# Mutating an antibody Fv against a CYTH domain-containing protein

The target is a CYTH domain-containing protein from a marine sediment metagenome.

Target sequence: MKFKLNLAERLTLLNLIPKENNFSTLRIIRKFTKELGISDGEYKEFDIVQEGEKITWNVERGLKEKEFEIGEVANQLIVTALEKLDTDKKLEQVHFTIYEKFVKTEKE

Starting Fv, numbered sequentially along each chain: VH: EVHLVESGGGLVQPGRSLRLSCAASGFTNSHHYSHWVRQAPGKGLEWVSDISGSGDYIGYADSVKGRFTVSRDNAKNSLYLQMNSLRGEDTAIYYCAKNLAELKRRGITVEYVWGQGTTVTVSS VL: DIQMTQSPILLSASVGDRVTITCRASQSVSNSLNWYQQRTNGSPRLLIYAASNLASGVPSRFSGSGSGTDFTLTINSLQPDDEADYYCQQVLPDLPRTFGAGTRLEIK

This is the structural model for those sequences.
Amino acid sequence: MKFKLNLAERLTLLNLIPKENNFSTLRIIRKFTKELGISDGEYKEFDIVQEGEKITWNVERGLKEKEFEIGEVANQLIVTALEKLDTDKKLEQVHFTIYEKFVKTEKE
Amino acid sequence: EVHLVESGGGLVQPGRSLRLSCAASGFTNSHHYSHWVRQAPGKGLEWVSDISGSGDYIGYADSVKGRFTVSRDNAKNSLYLQMNSLRGEDTAIYYCAKNLAELKRRGITVEYVWGQGTTVTVSS
Amino acid sequence: DIQMTQSPILLSASVGDRVTITCRASQSVSNSLNWYQQRTNGSPRLLIYAASNLASGVPSRFSGSGSGTDFTLTINSLQPDDEADYYCQQVLPDLPRTFGAGTRLEIK
Repeated sequence: MKFKLNLAERLTLLNLIPKENNFSTLRIIRKFTKELGISDGEYKEFDIVQEGEKITWNVERGLKEKEFEIGEVANQLIVTALEKLDTDKKLEQVHFTIYEKFVKTEKE
Repeated sequence: EVHLVESGGGLVQPGRSLRLSCAASGFTNSHHYSHWVRQAPGKGLEWVSDISGSGDYIGYADSVKGRFTVSRDNAKNSLYLQMNSLRGEDTAIYYCAKNLAELKRRGITVEYVWGQGTTVTVSS
Repeated sequence: DIQMTQSPILLSASVGDRVTITCRASQSVSNSLNWYQQRTNGSPRLLIYAASNLASGVPSRFSGSGSGTDFTLTINSLQPDDEADYYCQQVLPDLPRTFGAGTRLEIK
């Protein structure tokens, strides 16, 4: 499945993906994390600065989207994580657009 | 608690120079994307210049290219505008503005802050 | 440079009204558009960034919509404190970040 994601969405997904799973699923997570990750060229393009746990960037440059191919297993992990946040009443504004893209594609 | 203070405005003759400063206080970050915006008396807002947090990206309005230079000192959390060859049409209130996106545990924060402005009057 | 055409130039309305201000770009700016409020003798204040995102501390009666070339700022249930000048600004990276000419909102 192909998804267009801006910088904030990519960072939110990287933060959302579970860190514990069985071996075969962790292999998929590792590959997905590498593909979604921010390249060295992108640090300059987005004006990204990282100081410890702080990640900052230029607001307008961060709105630029890239297309990603996301496999079925990774997609299901993302959907499950987002639905759990919804069920637990822990969804935040940062999750809104990725919830729409991965869980809700249209109000039908 | 968070604010920007512009300084360096004044009355100056055409052809002269002024240097504007913008000091930021109360910020936890120094890498704000920074802008100079001016407003002539009774007129709308006009973008003048910007500079990225790293300093790698700089832009100027056509009306000021070659005459104005923007710079920053992140250690002092300060922004500058060197204005050379001033003209009557440069008469305005000059605002500095800063913005930054930050990813935190609870989500993304976007800061946008404007100063109170400093007045530049270019007149014989 | 991208020209920003803002309308109306002057808008007169009553407390409680719903008002709409429009901004048209001479070429696509995607969602890279901000809306600002400036009260008499005051500094500009960000209302909306990225076409539709409400800035921190801005009342929810303000909303933004649009993409590409046509954008709208809407104020629902107009309040006395909303009397001000309103500006759109396109903020595409690496281009001059031009403002619209402004709209004066007067409360009857």

All structures and binding effects here are computed, and none is measured.

## Step 1: VH N29S

Problem: Would VH N29S be preferred over the reference, the best design so far?

Solution: No, it is predicted to bind about as well as the starting Fv, which remains the reference. VH Asn29 in CDR-H1 only grazes target Lys54 and Thr56. The smaller serine likewise just brushes target Val49, Glu51 and Thr56, so little seems to be at stake.

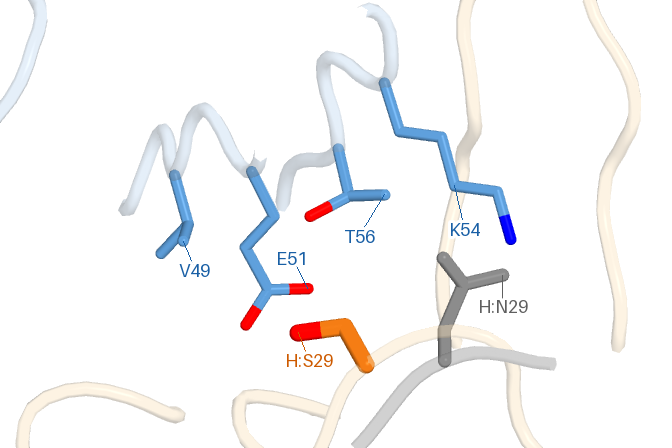
VH N29S, with the old side chain gray, the new one orange, and target Val49, Glu51, Lys54 and Thr56 blue. Each close-up shows one of several predicted models, with close polar atoms joined by dashes; the discussion ignores those that don't recur across predictions.

## Step 2: VL R97H

Problem: Does VL R97H tighten or loosen the modelled complex?

Solution: Neither, so the reference stays. VL Arg97 in CDR-L3 forms a salt bridge with target Glu60, whereas histidine makes no lasting contact. The bridge appears dispensable, although new contacts between VH Tyr33 and target Arg61 may compensate.

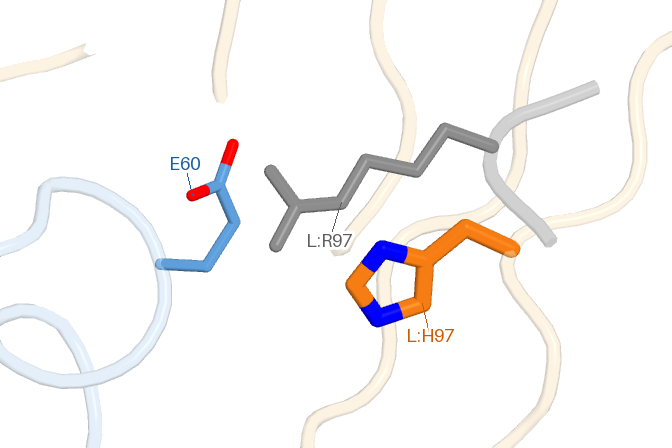
VL R97H with target Glu60.

## Step 3: VH G53R

Problem: If I introduce VH G53R, does binding go down?

Solution: No, predicted binding holds steady, and the mutation is set aside. In CDR-H2, arginine keeps glycine's backbone hydrogen bond to target Asp47, adds a salt bridge to it, and reaches target Ile48 and Val49. Losses elsewhere, including the VH Ser54 backbone bond to target Asp47, may offset these gains.

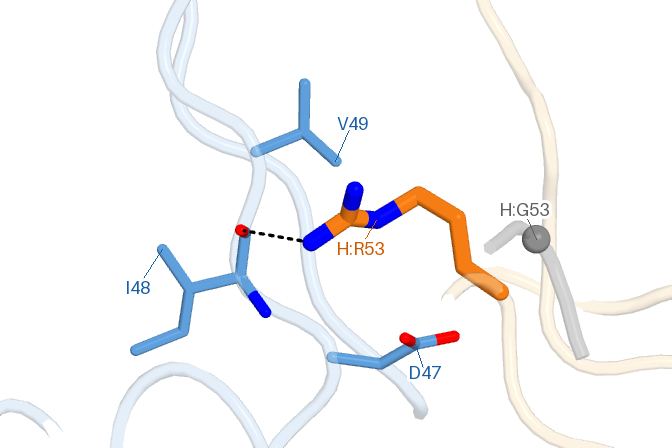
VH G53R with target Asp47, Ile48 and Val49.

## Step 4: VH E102M

Problem: Compared with the reference, does VH E102M improve binding?

Solution: No, predicted binding is on a par, and glutamate stays. VH Glu102 in CDR-H3 rests against target Thr56. Methionine keeps that contact and also lies against target Lys54, without evident benefit.

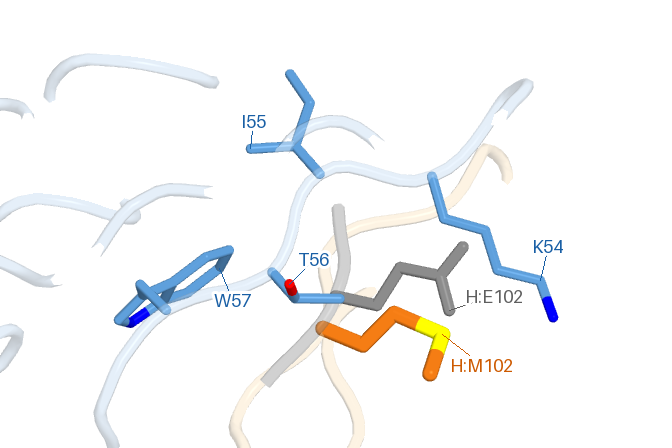
VH E102M with target Lys54, Ile55, Thr56 and Trp57.

## Step 5: VH Y57W/I108L

Problem: Is VH Y57W/I108L a help, a hindrance or neither?

Solution: Neither, in the model, and the pair is dropped. In CDR-H2, tryptophan keeps tyrosine's contact with target Arg61 but loses its hydrogen bond to the target Lys44 backbone. In CDR-H3, isoleucine touches target Ala8, Trp57 and Val94, while leucine retains only the tryptophan contact. The lost contacts seem nonessential.

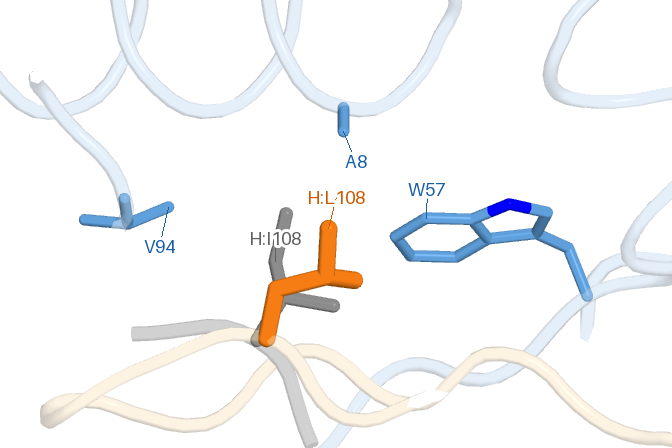
VH I108L with target Ala8, Trp57 and Val94.

## Step 6: VL N34R

Problem: Judge VL N34R: does binding drop?

Solution: Yes, predicted binding drops, so asparagine stays. VL Asn34 in CDR-L1 hardly reaches target Glu60. Arginine forms a salt bridge there, while VL Arg97 loses its own and VH Ser54 loses its backbone bond to target Asp47. Both losses are tolerated in steps 2 and 3, so the contacts do not explain the decline.

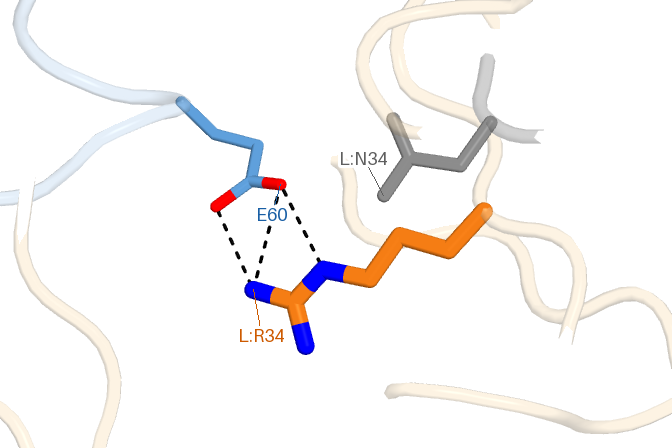
VL N34R with target Glu60.

## Step 7: VL V91N

Problem: Would VL V91N be preferred over the reference?

Solution: No, neither is predicted to bind better, so the reference stands. Valine and asparagine both sit against target Glu60 from CDR-L3, suggesting that this position accepts a polar side chain. The VL Arg97 salt bridge again disappears without apparent cost.

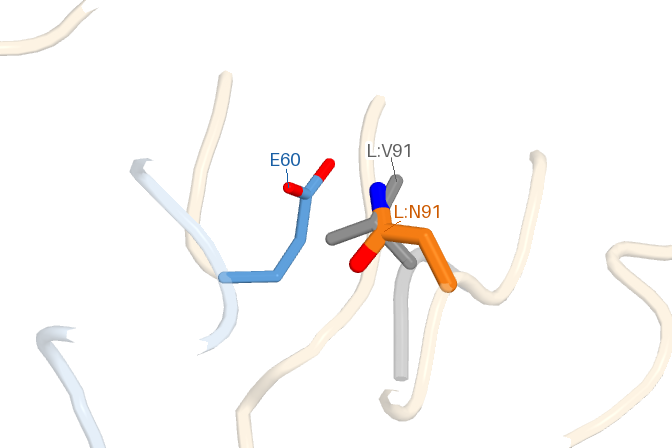
VL V91N with target Glu60.

## Step 8: VH S52R/I108M

Problem: Does VH S52R/I108M tighten or loosen the modelled complex?

Solution: It loosens the modelled complex and is discarded. Methionine preserves the contacts of VH Ile108. VH Ser52 only skims target Asp47, whereas arginine bridges to it and bonds to the target backbone at Lys44 and Glu45, but lies near the positive target Arg61. VH Gly53 and Ser54 lose their backbone bonds to target Asp47. Repulsion and a disturbed CDR-H2 are plausible causes, though neither mutation is tested alone.

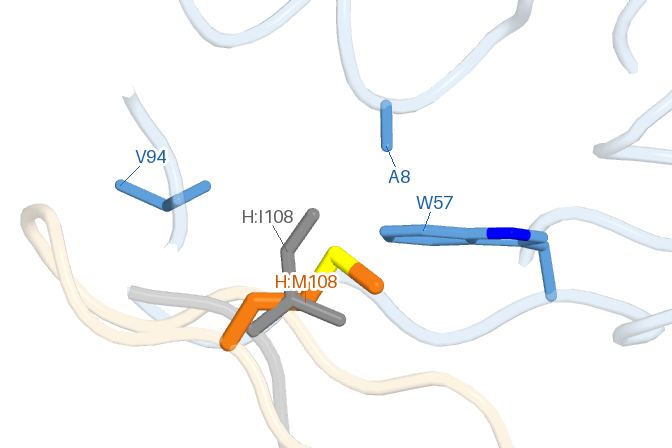
VH I108M with target Ala8, Trp57 and Val94.

## Step 9: VH Y57N

Problem: If I introduce VH Y57N, does binding go down?

Solution: No, computed binding holds, and the reference is unchanged. Tyrosine bonds to the target Lys44 backbone and leans on target Arg61, while the shorter asparagine scarcely meets either. An aromatic ring appears optional here.

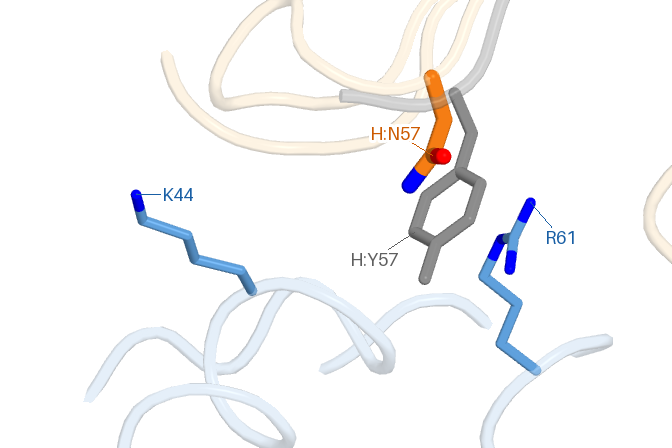
VH Y57N with target Lys44 and Arg61, the old binder overlaid on the new pose.

## Step 10: VH D56E/A101Y

Problem: Compared with the reference, does VH D56E/A101Y improve binding?

Solution: No, predicted binding declines sharply, and the pair is rejected. In the reference, VH Asp56 in CDR-H2 forms a salt bridge with target Lys44, and VH Ala101 in CDR-H3 nestles against target Trp57, their backbones hydrogen-bonded. The variant cannot be placed reliably. Tyrosine may be too bulky for that close pairing, but the two mutations' effects cannot be separated.

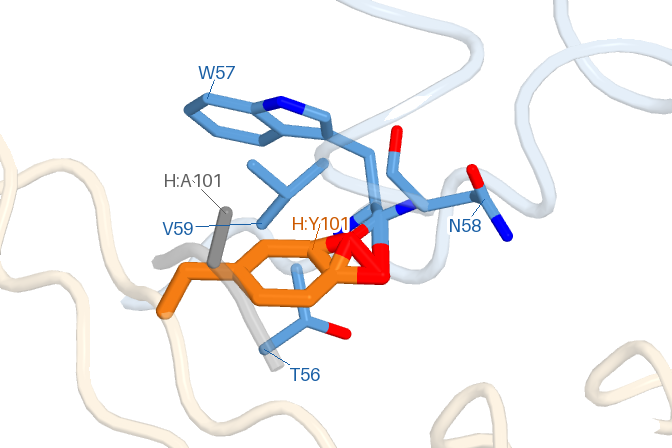
VH A101Y with target Thr56, Trp57, Asn58 and Val59.

## Step 11: VH A101Q

Problem: What is the verdict on VH A101Q: help, hindrance or neither?

Solution: A predicted hindrance, so alanine stays. Glutamine keeps the backbone pairing with target Trp57, adds another hydrogen bond to it and touches target Val59. However, VH Ile108 loses contact with that tryptophan, among other changes. The longer side chain may fit only by shifting its surroundings.

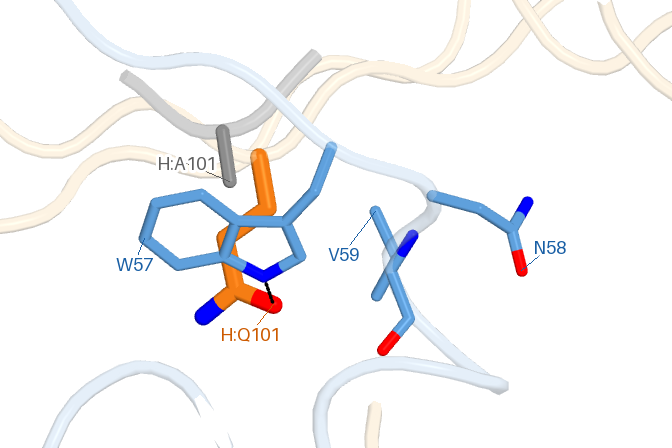
VH A101Q with target Trp57, Asn58 and Val59.

## Step 12: VH I108F

Problem: Judge VH I108F: does binding drop?

Solution: No, it holds steady in the model, and isoleucine remains. Phenylalanine keeps target Ala8 and Trp57 but gives up target Val94, while VH Arg106 gains a salt bridge to target Glu92. This hydrophobic patch seems to accept several shapes.

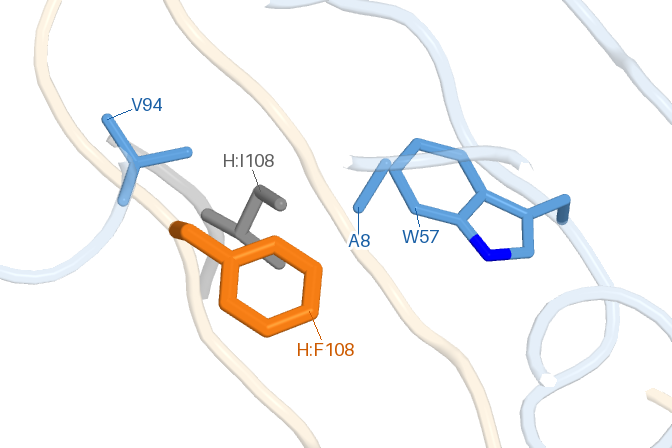
VH I108F with target Ala8, Trp57 and Val94.

## Step 13: VH A101D

Problem: Would VH A101D be preferred over the reference?

Solution: No, the reference is predicted to bind far better and stays. Alanine's snug pairing with target Trp57 gives way to a complex too uncertain to interpret. Burying a charge there is probably costly. With glutamine also unfavorable, the position appears to need something small and nonpolar.

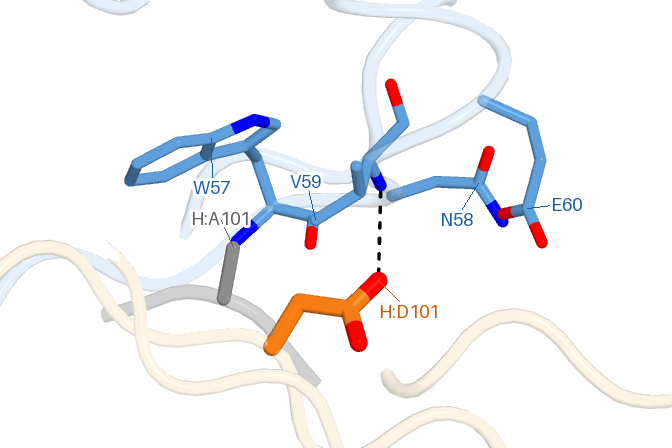
VH A101D with target Trp57, Asn58, Val59 and Glu60.

## Step 14: VH Y112K

Problem: Does VH Y112K tighten or loosen the modelled complex?

Solution: The modelled complex loosens, so tyrosine stays. VH Tyr112 in CDR-H3 hydrogen-bonds to target Glu60, which lysine hardly touches despite its complementary charge. VH His31 and Leu100 also lose contact with target Val49 and Thr56, respectively, suggesting that the ring helps support the loops.

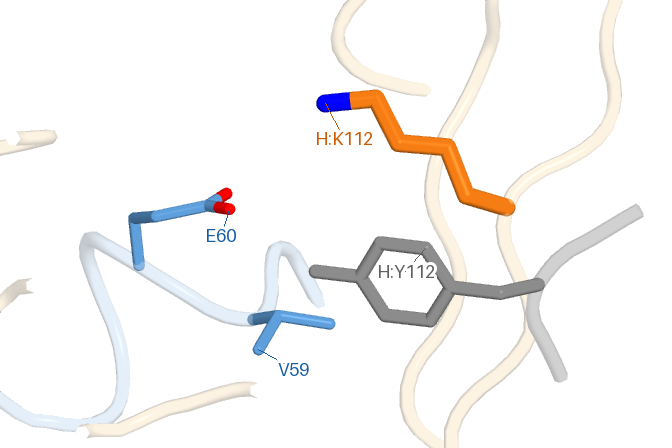
VH Y112K with target Val59 and Glu60.

## Step 15: VH D56R

Problem: If I introduce VH D56R, does binding go down?

Solution: No, predicted binding goes up, and this variant becomes the reference. Aspartate forms a salt bridge with target Lys44. Arginine instead lies along that lysine and bridges to target Asp47. A long, positive side chain may better suit the acidic site that CDR-H2 already holds.

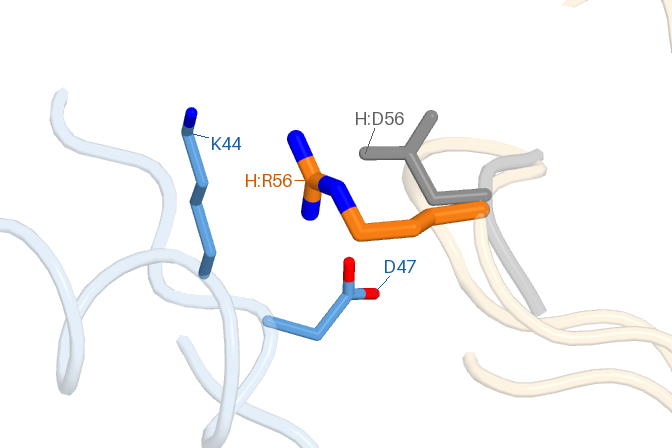
VH D56R with target Lys44 and Asp47.

## Step 16: VH G107K

Problem: Compared with the reference, does VH G107K improve binding?

Solution: Yes, predicted binding improves, and the mutation joins VH D56R in the reference. Neither glycine nor lysine holds a stable target contact from this CDR-H3 position. Nearby, VH Lys104 gains contact with target Glu53, and VH Arg105 forms a salt bridge to it. The benefit may be indirect, through loop shape or charge.

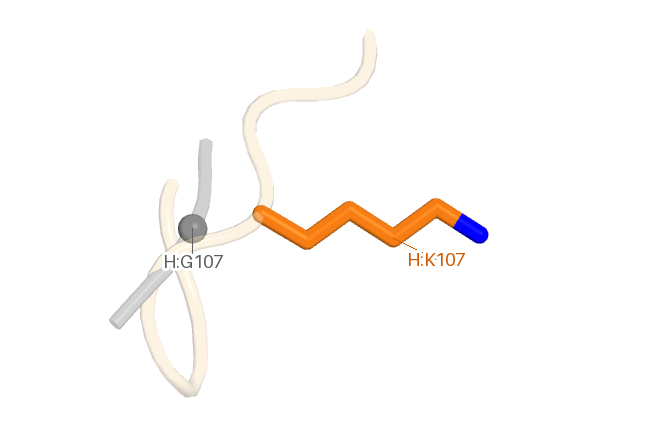
VH G107K, with no target residue near enough to draw.

## Step 17: VH G53I

Problem: Is VH G53I a help, a hindrance or neither?

Solution: A hindrance in the model, so glycine stays. Isoleucine retains the backbone bond to target Asp47 and presses against that residue, while VH Arg56 sits close to the like-charged target Lys44. Arginine is tolerated in step 3, on an earlier reference, so size alone is an unlikely cause. A branched, nonpolar group may suit this acidic neighbor poorly.

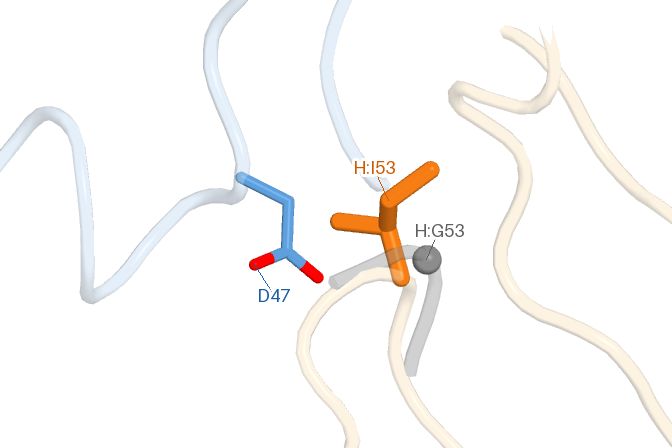
VH G53I with target Asp47.

## Step 18: VH E102V/VL V91T

Problem: Judge VH E102V/VL V91T: does binding drop?

Solution: No, predicted binding climbs, and both mutations are kept. In this reference VH Glu102 touches target Lys54 and Thr56, and valine keeps only the latter. VL Thr91 touches target Glu60 more lightly than valine does. VH Thr28 gains contact with target Thr56, and VH Asn29 moves its hydrogen bond there from target Lys54. A better fit around that threonine may explain the gain, but neither mutation can be credited alone.

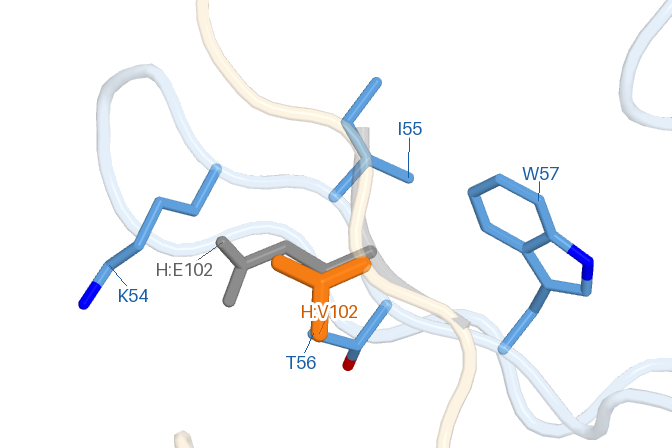
VH E102V with target Lys54, Ile55, Thr56 and Trp57.

## The resulting design

The best design carries VH D56R/E102V/G107K and VL V91T, and is predicted to bind far better than the starting Fv.

Final sequence: VH: EVHLVESGGGLVQPGRSLRLSCAASGFTNSHHYSHWVRQAPGKGLEWVSDISGSGRYIGYADSVKGRFTVSRDNAKNSLYLQMNSLRGEDTAIYYCAKNLAVLKRRKITVEYVWGQGTTVTVSS VL: DIQMTQSPILLSASVGDRVTITCRASQSVSNSLNWYQQRTNGSPRLLIYAASNLASGVPSRFSGSGSGTDFTLTINSLQPDDEADYYCQQTLPDLPRTFGAGTRLEIK

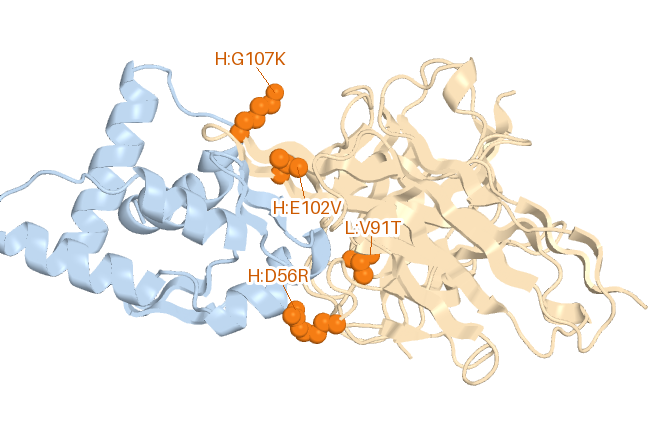
The final complex, with the target pale blue, the binder pale orange and the mutated side chains as orange spheres.

## What this target wants from a binder

The predictions favor a CDR-H3 that pairs with the target's strand, the backbones of VH Ala101 and Leu103 bonding to target Trp57 and Ile55. Alanine is the best residue tried at VH 101, while VH 108 accepts several hydrophobic side chains against target Trp57. VH Val110 covers target Val59, and VL Pro93 and Asp94 engage target Arg61.

In CDR-H2, they favor VH Gly53 and Ser54 holding target Asp47, with arginine at VH 56. Lysine at VH 107 is also favored, as is VH Val102 together with VL Thr91.

They disfavor larger or charged residues at VH 101, isoleucine at VH 53, lysine at VH 112, arginine at VL 34 and the VH S52R/I108M pair. An added salt bridge does not by itself ensure better predicted binding.